# Fitting a nanobody to a patch of aromatic and acidic side chains

Aromatic rings on a protein surface favor greasy neighbors, while acidic side chains favor water, hydrogen bonds or a positive charge. A binder that covers both has to bury the first kind without stranding the second. That is the problem posed by this site on a polymerase nucleotidyl transferase domain-containing protein from Bacteroidales.

The target sequence, possibly a single domain of the protein: MQMRKDDILISLRALIKQVMPAGTKVFLFGLQARGDVHDESDWDILILLDKEKITSADFDTYAYPLVDLGWQFGEYFSTKLYTFTEWMKRKGTPFFKNVELDAIELELR

The starting nanobody: QVQLVESGGGLVQAGGSLRLSCAASGITDSIKFMGWYRQAPGKERELVAGIEVDDSTTYYADSVKGRFTISRDNAKNTVYLQMNSLKPEDTAVYYCAAMVPRRKRSQYWGQGTQVTVSS

Backbone model:
């Protein structure tokens, strides 16, 4: 369990480094971020892009590879995509507050 | 606990169209993702298109973008793949896939449907 989660995180961080442009922030949130994991828990991933608007091409470029990686591990990476500006407009919503409480930034070393 | 039944494959000339269907039955209320994968002889299985059940967000491989459209009928737990402007390179067995994130991770696959695109 823990060894498998570590392997998944290593692969996820490597893919993020390969795919995401400079200035992008990627977070893990929800049950996986808190460590309150049941085997049933989704992987909740938030991507903040440094641009003015999200386009359909952005989902294909940034979300698709993560979904594909999750499937290779038998996991589902539920991916949410925002610009920084769009994300900050959600300030005060329950979703924004929940992410702020739990999120861990996925940084590569 | 989830069963996937595919239909719609066949032989078509390049430039033609096909529509694939996949009906999910069984314990379907936990499905989080549905999609289409394809596998050509000697190649790895490739995610062609997927749809998130909760918010209907869709994803496409670069090779099919603009030509293929995935959609879902929520009432029937059915996903469709509309394939337009077909190319010989699209020849493959197409598999419907569903992900149910449960205690034992459960990926469900259909039996596959052959799509053959002749030049």

Residues are numbered sequentially along each chain, with no antibody numbering scheme. Every structure and binding effect here is inferred by computation, and none is measured.

The target presents F59, Y64, V67 and W71 on a helical face, alongside the acids D60 and D68. Nearby loops carry Y76 and the acids E40, D42 and E75, and a strand runs from F77 to K80. The nanobody meets this surface with its framework and all three binding loops, CDR1 to CDR3. Each variant is compared with the baseline, the best design so far, and every swap is in the binder.

1. How does Y59K alter the way the binder recognizes the target? Predicted recognition worsens. The binder's Y59, in CDR2, lies against the target's F59, A63, Y64 and V67. The variant cannot be placed reliably, but a likely explanation is that a flexible, charged lysine covers this greasy patch less well than a broad ring.

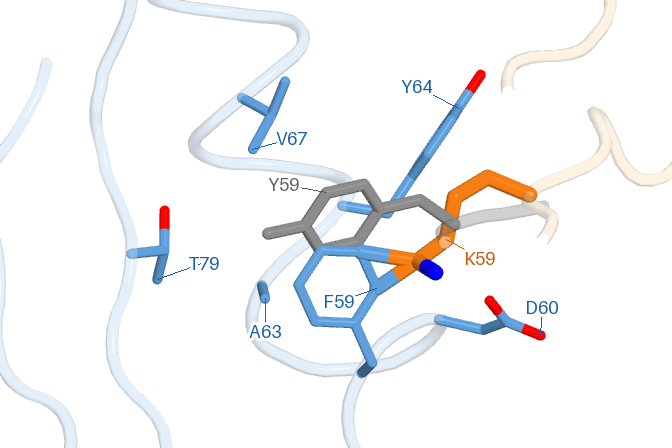
Y59K near the target's F59, A63, Y64 and V67, with the old side chain gray, the new one orange and target residues blue. Each close-up shows one of several predicted models, with close polar atoms joined by dashes; the discussion ignores those that don't recur across predictions.

2. What is the best estimate for binding after F33Y/R103F/R105K? It is preserved, by this prediction. In the baseline, the binder's F33 touches the target's V67, W71 and Y76, while R103 meets target E40 and R105 forms a salt bridge with target E75. Tyrosine keeps a ring and lysine keeps a charge, which may soften the change. The new arrangement is uncertain, though, and the baseline stays.

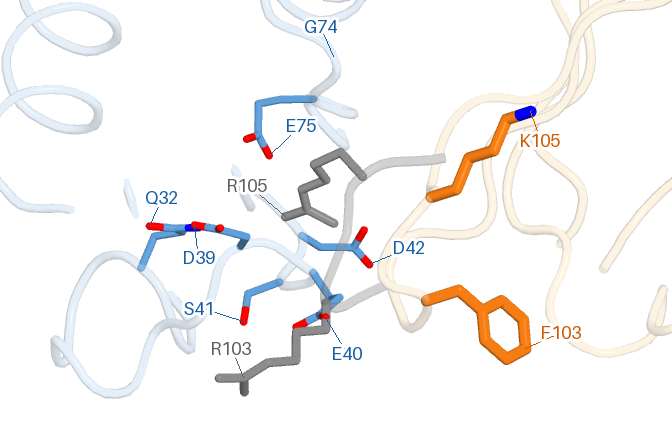
R105K and R103F near the target's E40, S41, G74 and E75.

3. Up, down or flat: binding after K32N? Down, the model predicts. The binder's K32, in CDR1, rests against the target's Y76. Asparagine is shorter and uncharged, so it may miss that ring or lose a general attraction to the acidic surface. There is no dependable structure to tell these ideas apart.

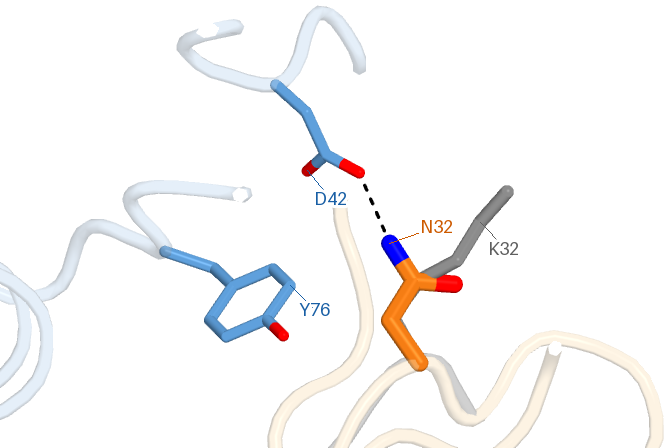
K32N beside the target's D42 and Y76.

4. Imagine a binder that differs from the baseline only by A97S/P101D. How would its affinity compare? Predicted affinity is lower. These CDR3 positions start out touching the target's W71 and D42, respectively. Serine adds a hydroxyl by the tryptophan, and aspartate puts one acid near another while removing proline's stiffness. Either could hurt, and the variant's position on the target is unresolved.

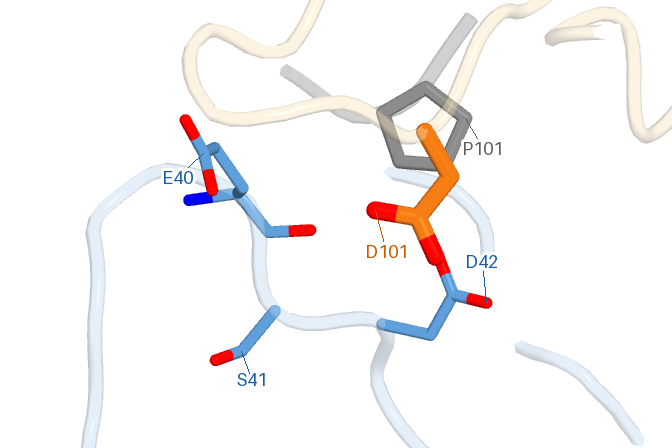
P101D near the target's E40, S41 and D42, with the variant laid onto the earlier design's pose.

5. Does the binder attach better after Y59G/A97P/R103Q? No, it is predicted to attach less well. Glycine removes the ring that covers the target's helical patch, proline constrains the backbone beside target W71, and glutamine removes a positive charge near target E40. No trustworthy complex emerges. Losing the ring is a plausible cause, given the first variant, but these swaps are not separated.

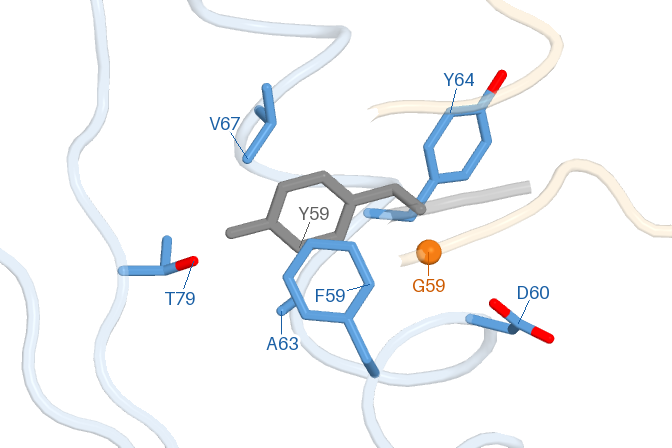
Y59G facing the target's F59, A63, Y64 and V67.

6. What does Y59G/A97S/R105F do to recognition? Recognition worsens in the prediction. The binder again loses its Y59 ring and gains a hydroxyl near the target's W71. Phenylalanine also cannot reproduce R105's salt bridge to target E75 or its hydrogen bond to the backbone of target S41. With the binding geometry in doubt, all three remain suspects.

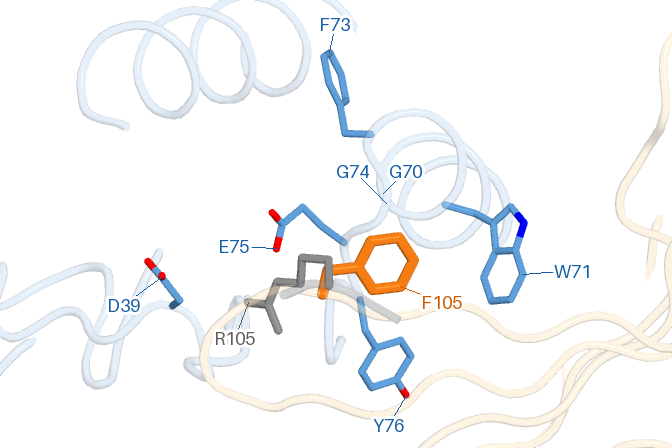
R105F near the target's W71, G74 and E75, with the variant laid onto the earlier design's pose.

7. Does S56G/R105E strengthen, weaken or preserve binding? It weakens it, by the computed estimate. The binder's S56, in CDR2, has no lasting contact with the target, whereas R105 pairs with the target's E75. Reversing that charge could turn attraction into repulsion, which fits the neutral result for the variant containing lysine. Still, the placement is unreliable, and glycine may also loosen CDR2.

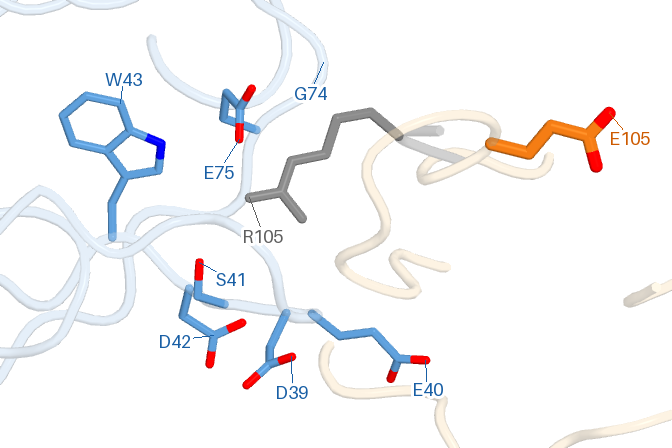
R105E among the target's E40, S41, D42 and E75.

8. Up, down or flat after T57Y/A98V? Predicted binding is up by a large margin, and this becomes the baseline. Position 57 in CDR2 touches the target's F59 before and after, but tyrosine offers it a whole aromatic face. Position 98 only grazes target W71 with either side chain. Elsewhere, the binder's E52 gains a hydrogen bond to target S78, and its P101 leaves target D42. The added ring is an appealing explanation, although valine could help by supporting CDR3.

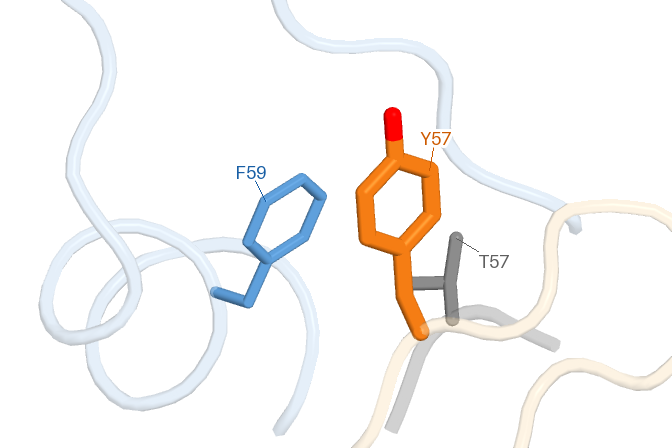
T57Y beside the target's F59.

9. How would a binder differing only by R102Y compare in affinity? Its predicted affinity is higher, so the swap is carried forward. In CDR3, arginine just brushes the target's E40 and S41, and tyrosine just brushes E40. Those faint contacts do not explain the gain. The binder's K32 picks up a salt bridge with target D42, which suggests an indirect effect through the way the loops settle.

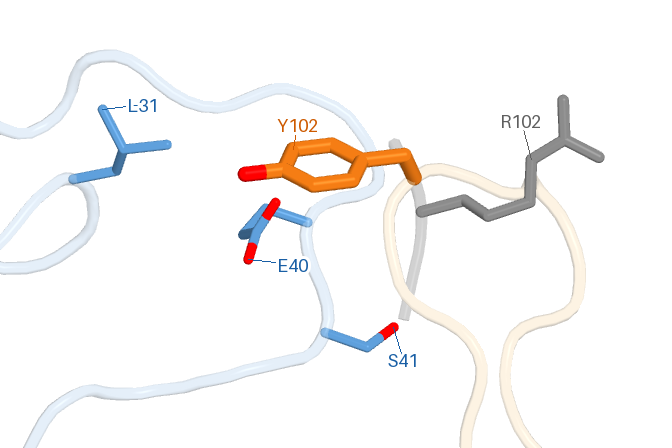
R102Y near the target's L31, E40 and S41.

10. Is attachment better after F33Y/Y57P? No, it is predicted to be far poorer. In this baseline, the binder's Y57 reaches the target's F59 and A63 and hydrogen bonds to the backbone of T79. Proline keeps only the F59 contact. Tyrosine at 33 retains phenylalanine's partners, while the binder's Y37 loses a hydrogen bond to target D68. Proline is the likelier culprit, especially as F33Y appeared in an earlier neutral variant, but neither swap is tested alone.

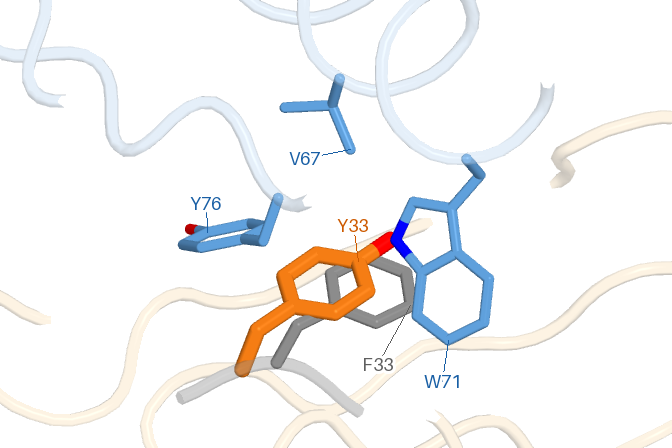
F33Y among the target's V67, W71 and Y76.

11. How does F33Q/T58V/R103K change recognition? Predicted recognition improves, and all three swaps join the baseline. Glutamine at 33 gives up the target's V67, stays against Y76, and forms hydrogen bonds with W71 and the backbone of F77. Its amide seems to satisfy polar groups that phenylalanine could only cover. Positions 58 and 103 remain marginal to the interface. The binder's P101 now meets target Y76, and its K32 loses the salt bridge to target D42. Glutamine shows the clearest change, though the credit belongs to the set.

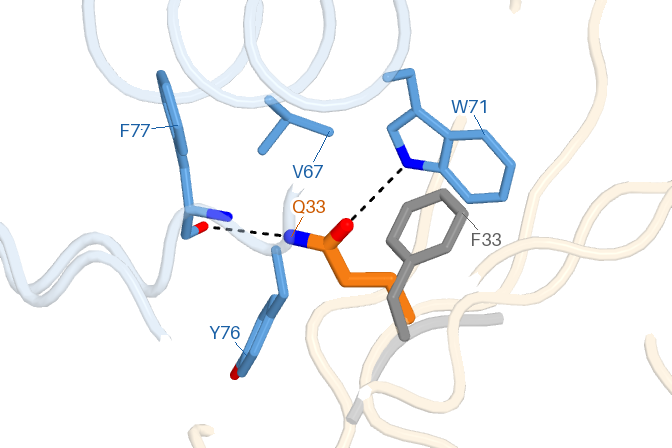
F33Q among the target's V67, W71, Y76 and F77.

12. What is the estimate for Y57W: stronger, weaker or the same? Weaker, as modeled. Tryptophan still lies against the target's F59 and touches T79, but it loses the A63 contact and tyrosine's hydrogen bond to the T79 backbone. This single swap suggests that the position rewards a well-placed polar group as well as an aromatic surface.

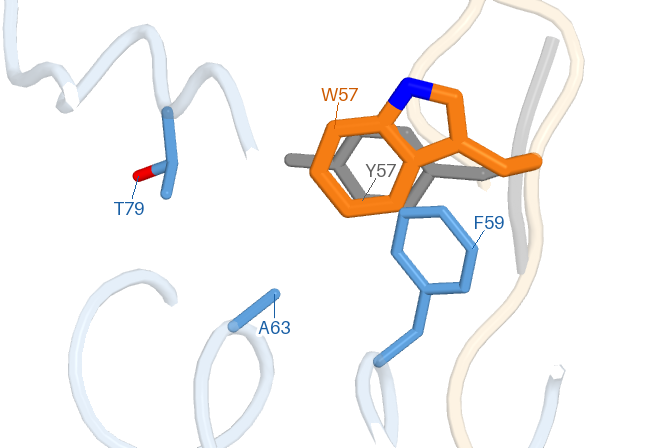
Y57W beside the target's F59, A63 and T79.

13. Which way does binding go after Q107D? Sharply down, in the prediction. The binder's Q107, in CDR3, leans on the target's W71 and hydrogen bonds to its backbone. Aspartate is shorter, cannot donate that bond from its side chain, and holds no stable contact. The whole binder shifts, losing both Q33 hydrogen bonds and the one from Y37 to target D68. New contacts with the target's D42, V67 and K80 do not compensate, so Q107 appears to help hold the binder in register.

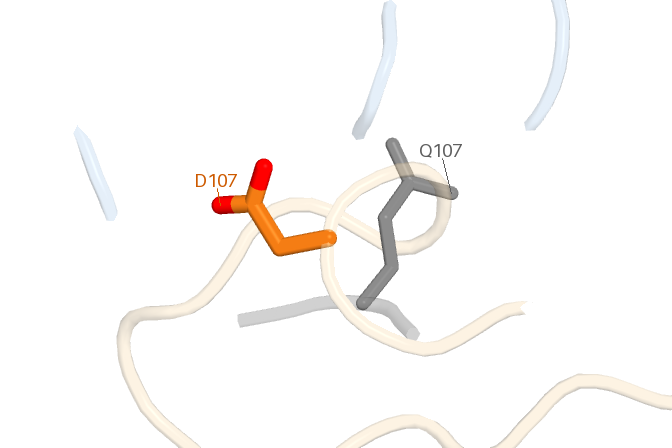
Q107D, with the old binder laid onto the new pose and no target residue close enough to be drawn.

14. Suppose the baseline receives only Q33W/V98W/K104R. How does affinity compare? It is predicted to be much lower. Tryptophan at 33 replaces the amide that bonds to the target's W71 and F77, and a second tryptophan adds bulk where V98 only skims target W71. The swap at 104 keeps a positive charge at the fringe, near target E40. Crowding and lost hydrogen bonds are reasonable guesses, but no convincing complex is available to check them.

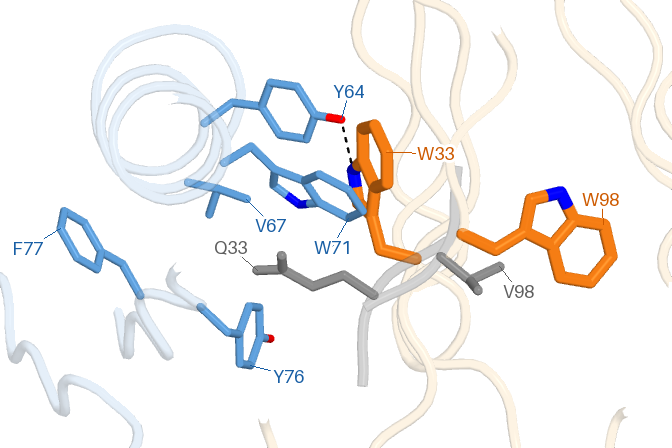
Q33W and V98W near the target's V67, W71, Y76 and F77.

15. Does the binder hold on better after S106T? No, predicted binding is about as before. Serine in CDR3 makes only glancing contact with the target's G74, while threonine hydrogen bonds to its backbone. The new bond may simply replace one to water, leaving little net benefit. The baseline keeps serine.

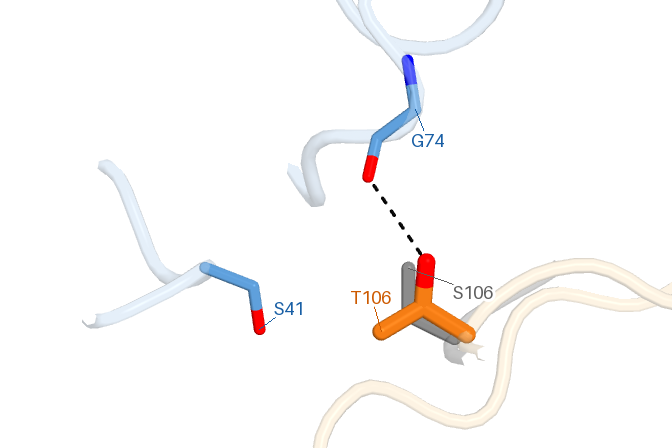
S106T near the target's S41 and G74.

16. How does recognition respond to Y57W/Y102N? It worsens, by this prediction. Tryptophan now touches the target's F59, A63 and T79, yet again lacks the hydrogen bond to the T79 backbone. Position 102 stays at the edge of target E40. Y57W is unfavorable alone and could account for this result, so we learn little about the asparagine.

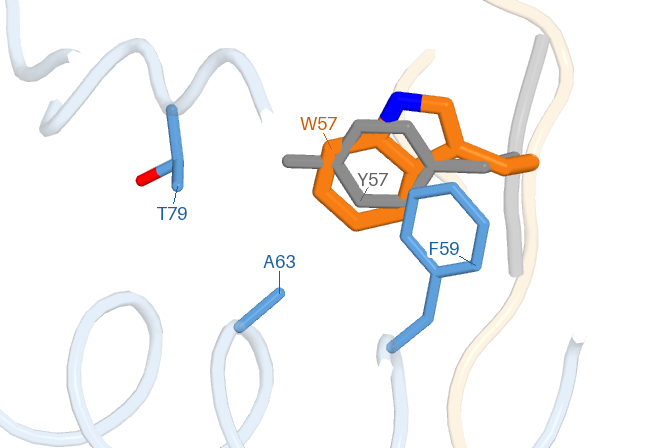
Y57W against the target's F59, A63 and T79.

17. Is binding strengthened, weakened or preserved by K32N/Y59T/M99P? It is greatly weakened, by the computed estimate. In the baseline, the binder's K32 meets the target's Y76, its Y59 covers target Y64 and V67, and its M99 spans target W71, E75 and Y76. All three replacements have less reach, and proline also restricts the CDR3 backbone. The variant has no credible placement, but the loss agrees with earlier results at 32 and 59.

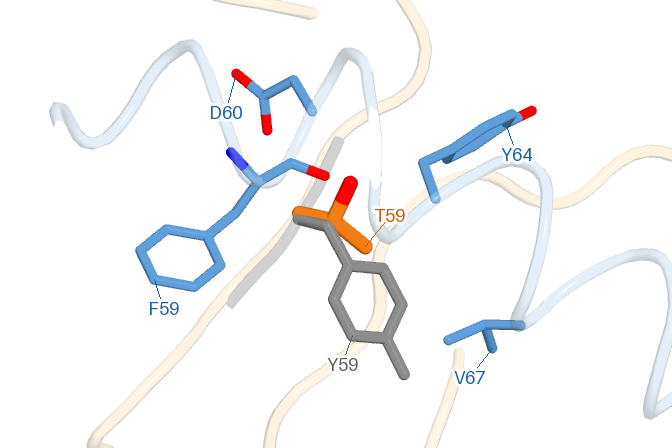
Y59T near the target's F59, Y64 and V67, with the variant laid onto the earlier design's pose.

The best design overall is variant 11, which carries F33Q/T57Y/T58V/A98V/R102Y/R103K relative to the start. It is predicted to bind far better than the starting nanobody, and its interface is modeled with confidence.

Its sequence: QVQLVESGGGLVQAGGSLRLSCAASGITDSIKQMGWYRQAPGKERELVAGIEVDDSYVYYADSVKGRFTISRDNAKNTVYLQMNSLKPEDTAVYYCAVMVPYKKRSQYWGQGTQVTVSS

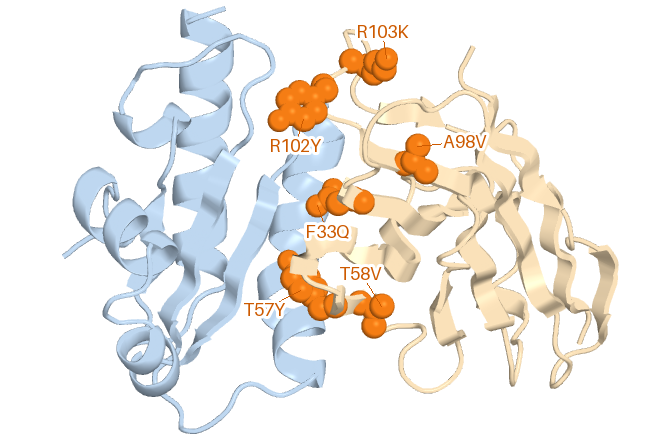
The whole final complex, with the target pale blue, the binder pale orange and side chains that differ from the start as orange spheres.

So what does this target want? The predictions favor a snug, largely nonpolar surround for its W71, supplied by the binder's Y37, A97, M99 and W109. Glutamines at binder positions 33 and 107 add hydrogen bonds to that tryptophan, and Q33 also reaches the backbone of target F77. The target's Y76 is held by the binder's K32, Q33, E52, M99 and P101.

In CDR2, the predictions favor two tyrosines. Y59 covers the target's Y64 and V67, while Y57 combines contact with target F59 and A63 with a hydrogen bond to the T79 backbone. Around them, binder K65 pairs with target D60, binder D55 with target K80, and binder Y37 with target D68, though these positions are never varied. Tyrosine at binder position 102 is preferred to arginine despite making little direct contact.

The single swaps to avoid, on these predictions, are K32N, Y57W, Y59K and especially Q107D. Evidence from combined swaps also counsels against acids at 101 or 105, tryptophans at 33 or 98, and prolines at 57, 97 or 99. The favored binder covers the target's rings while offering hydrogen bond partners to the backbone beside them.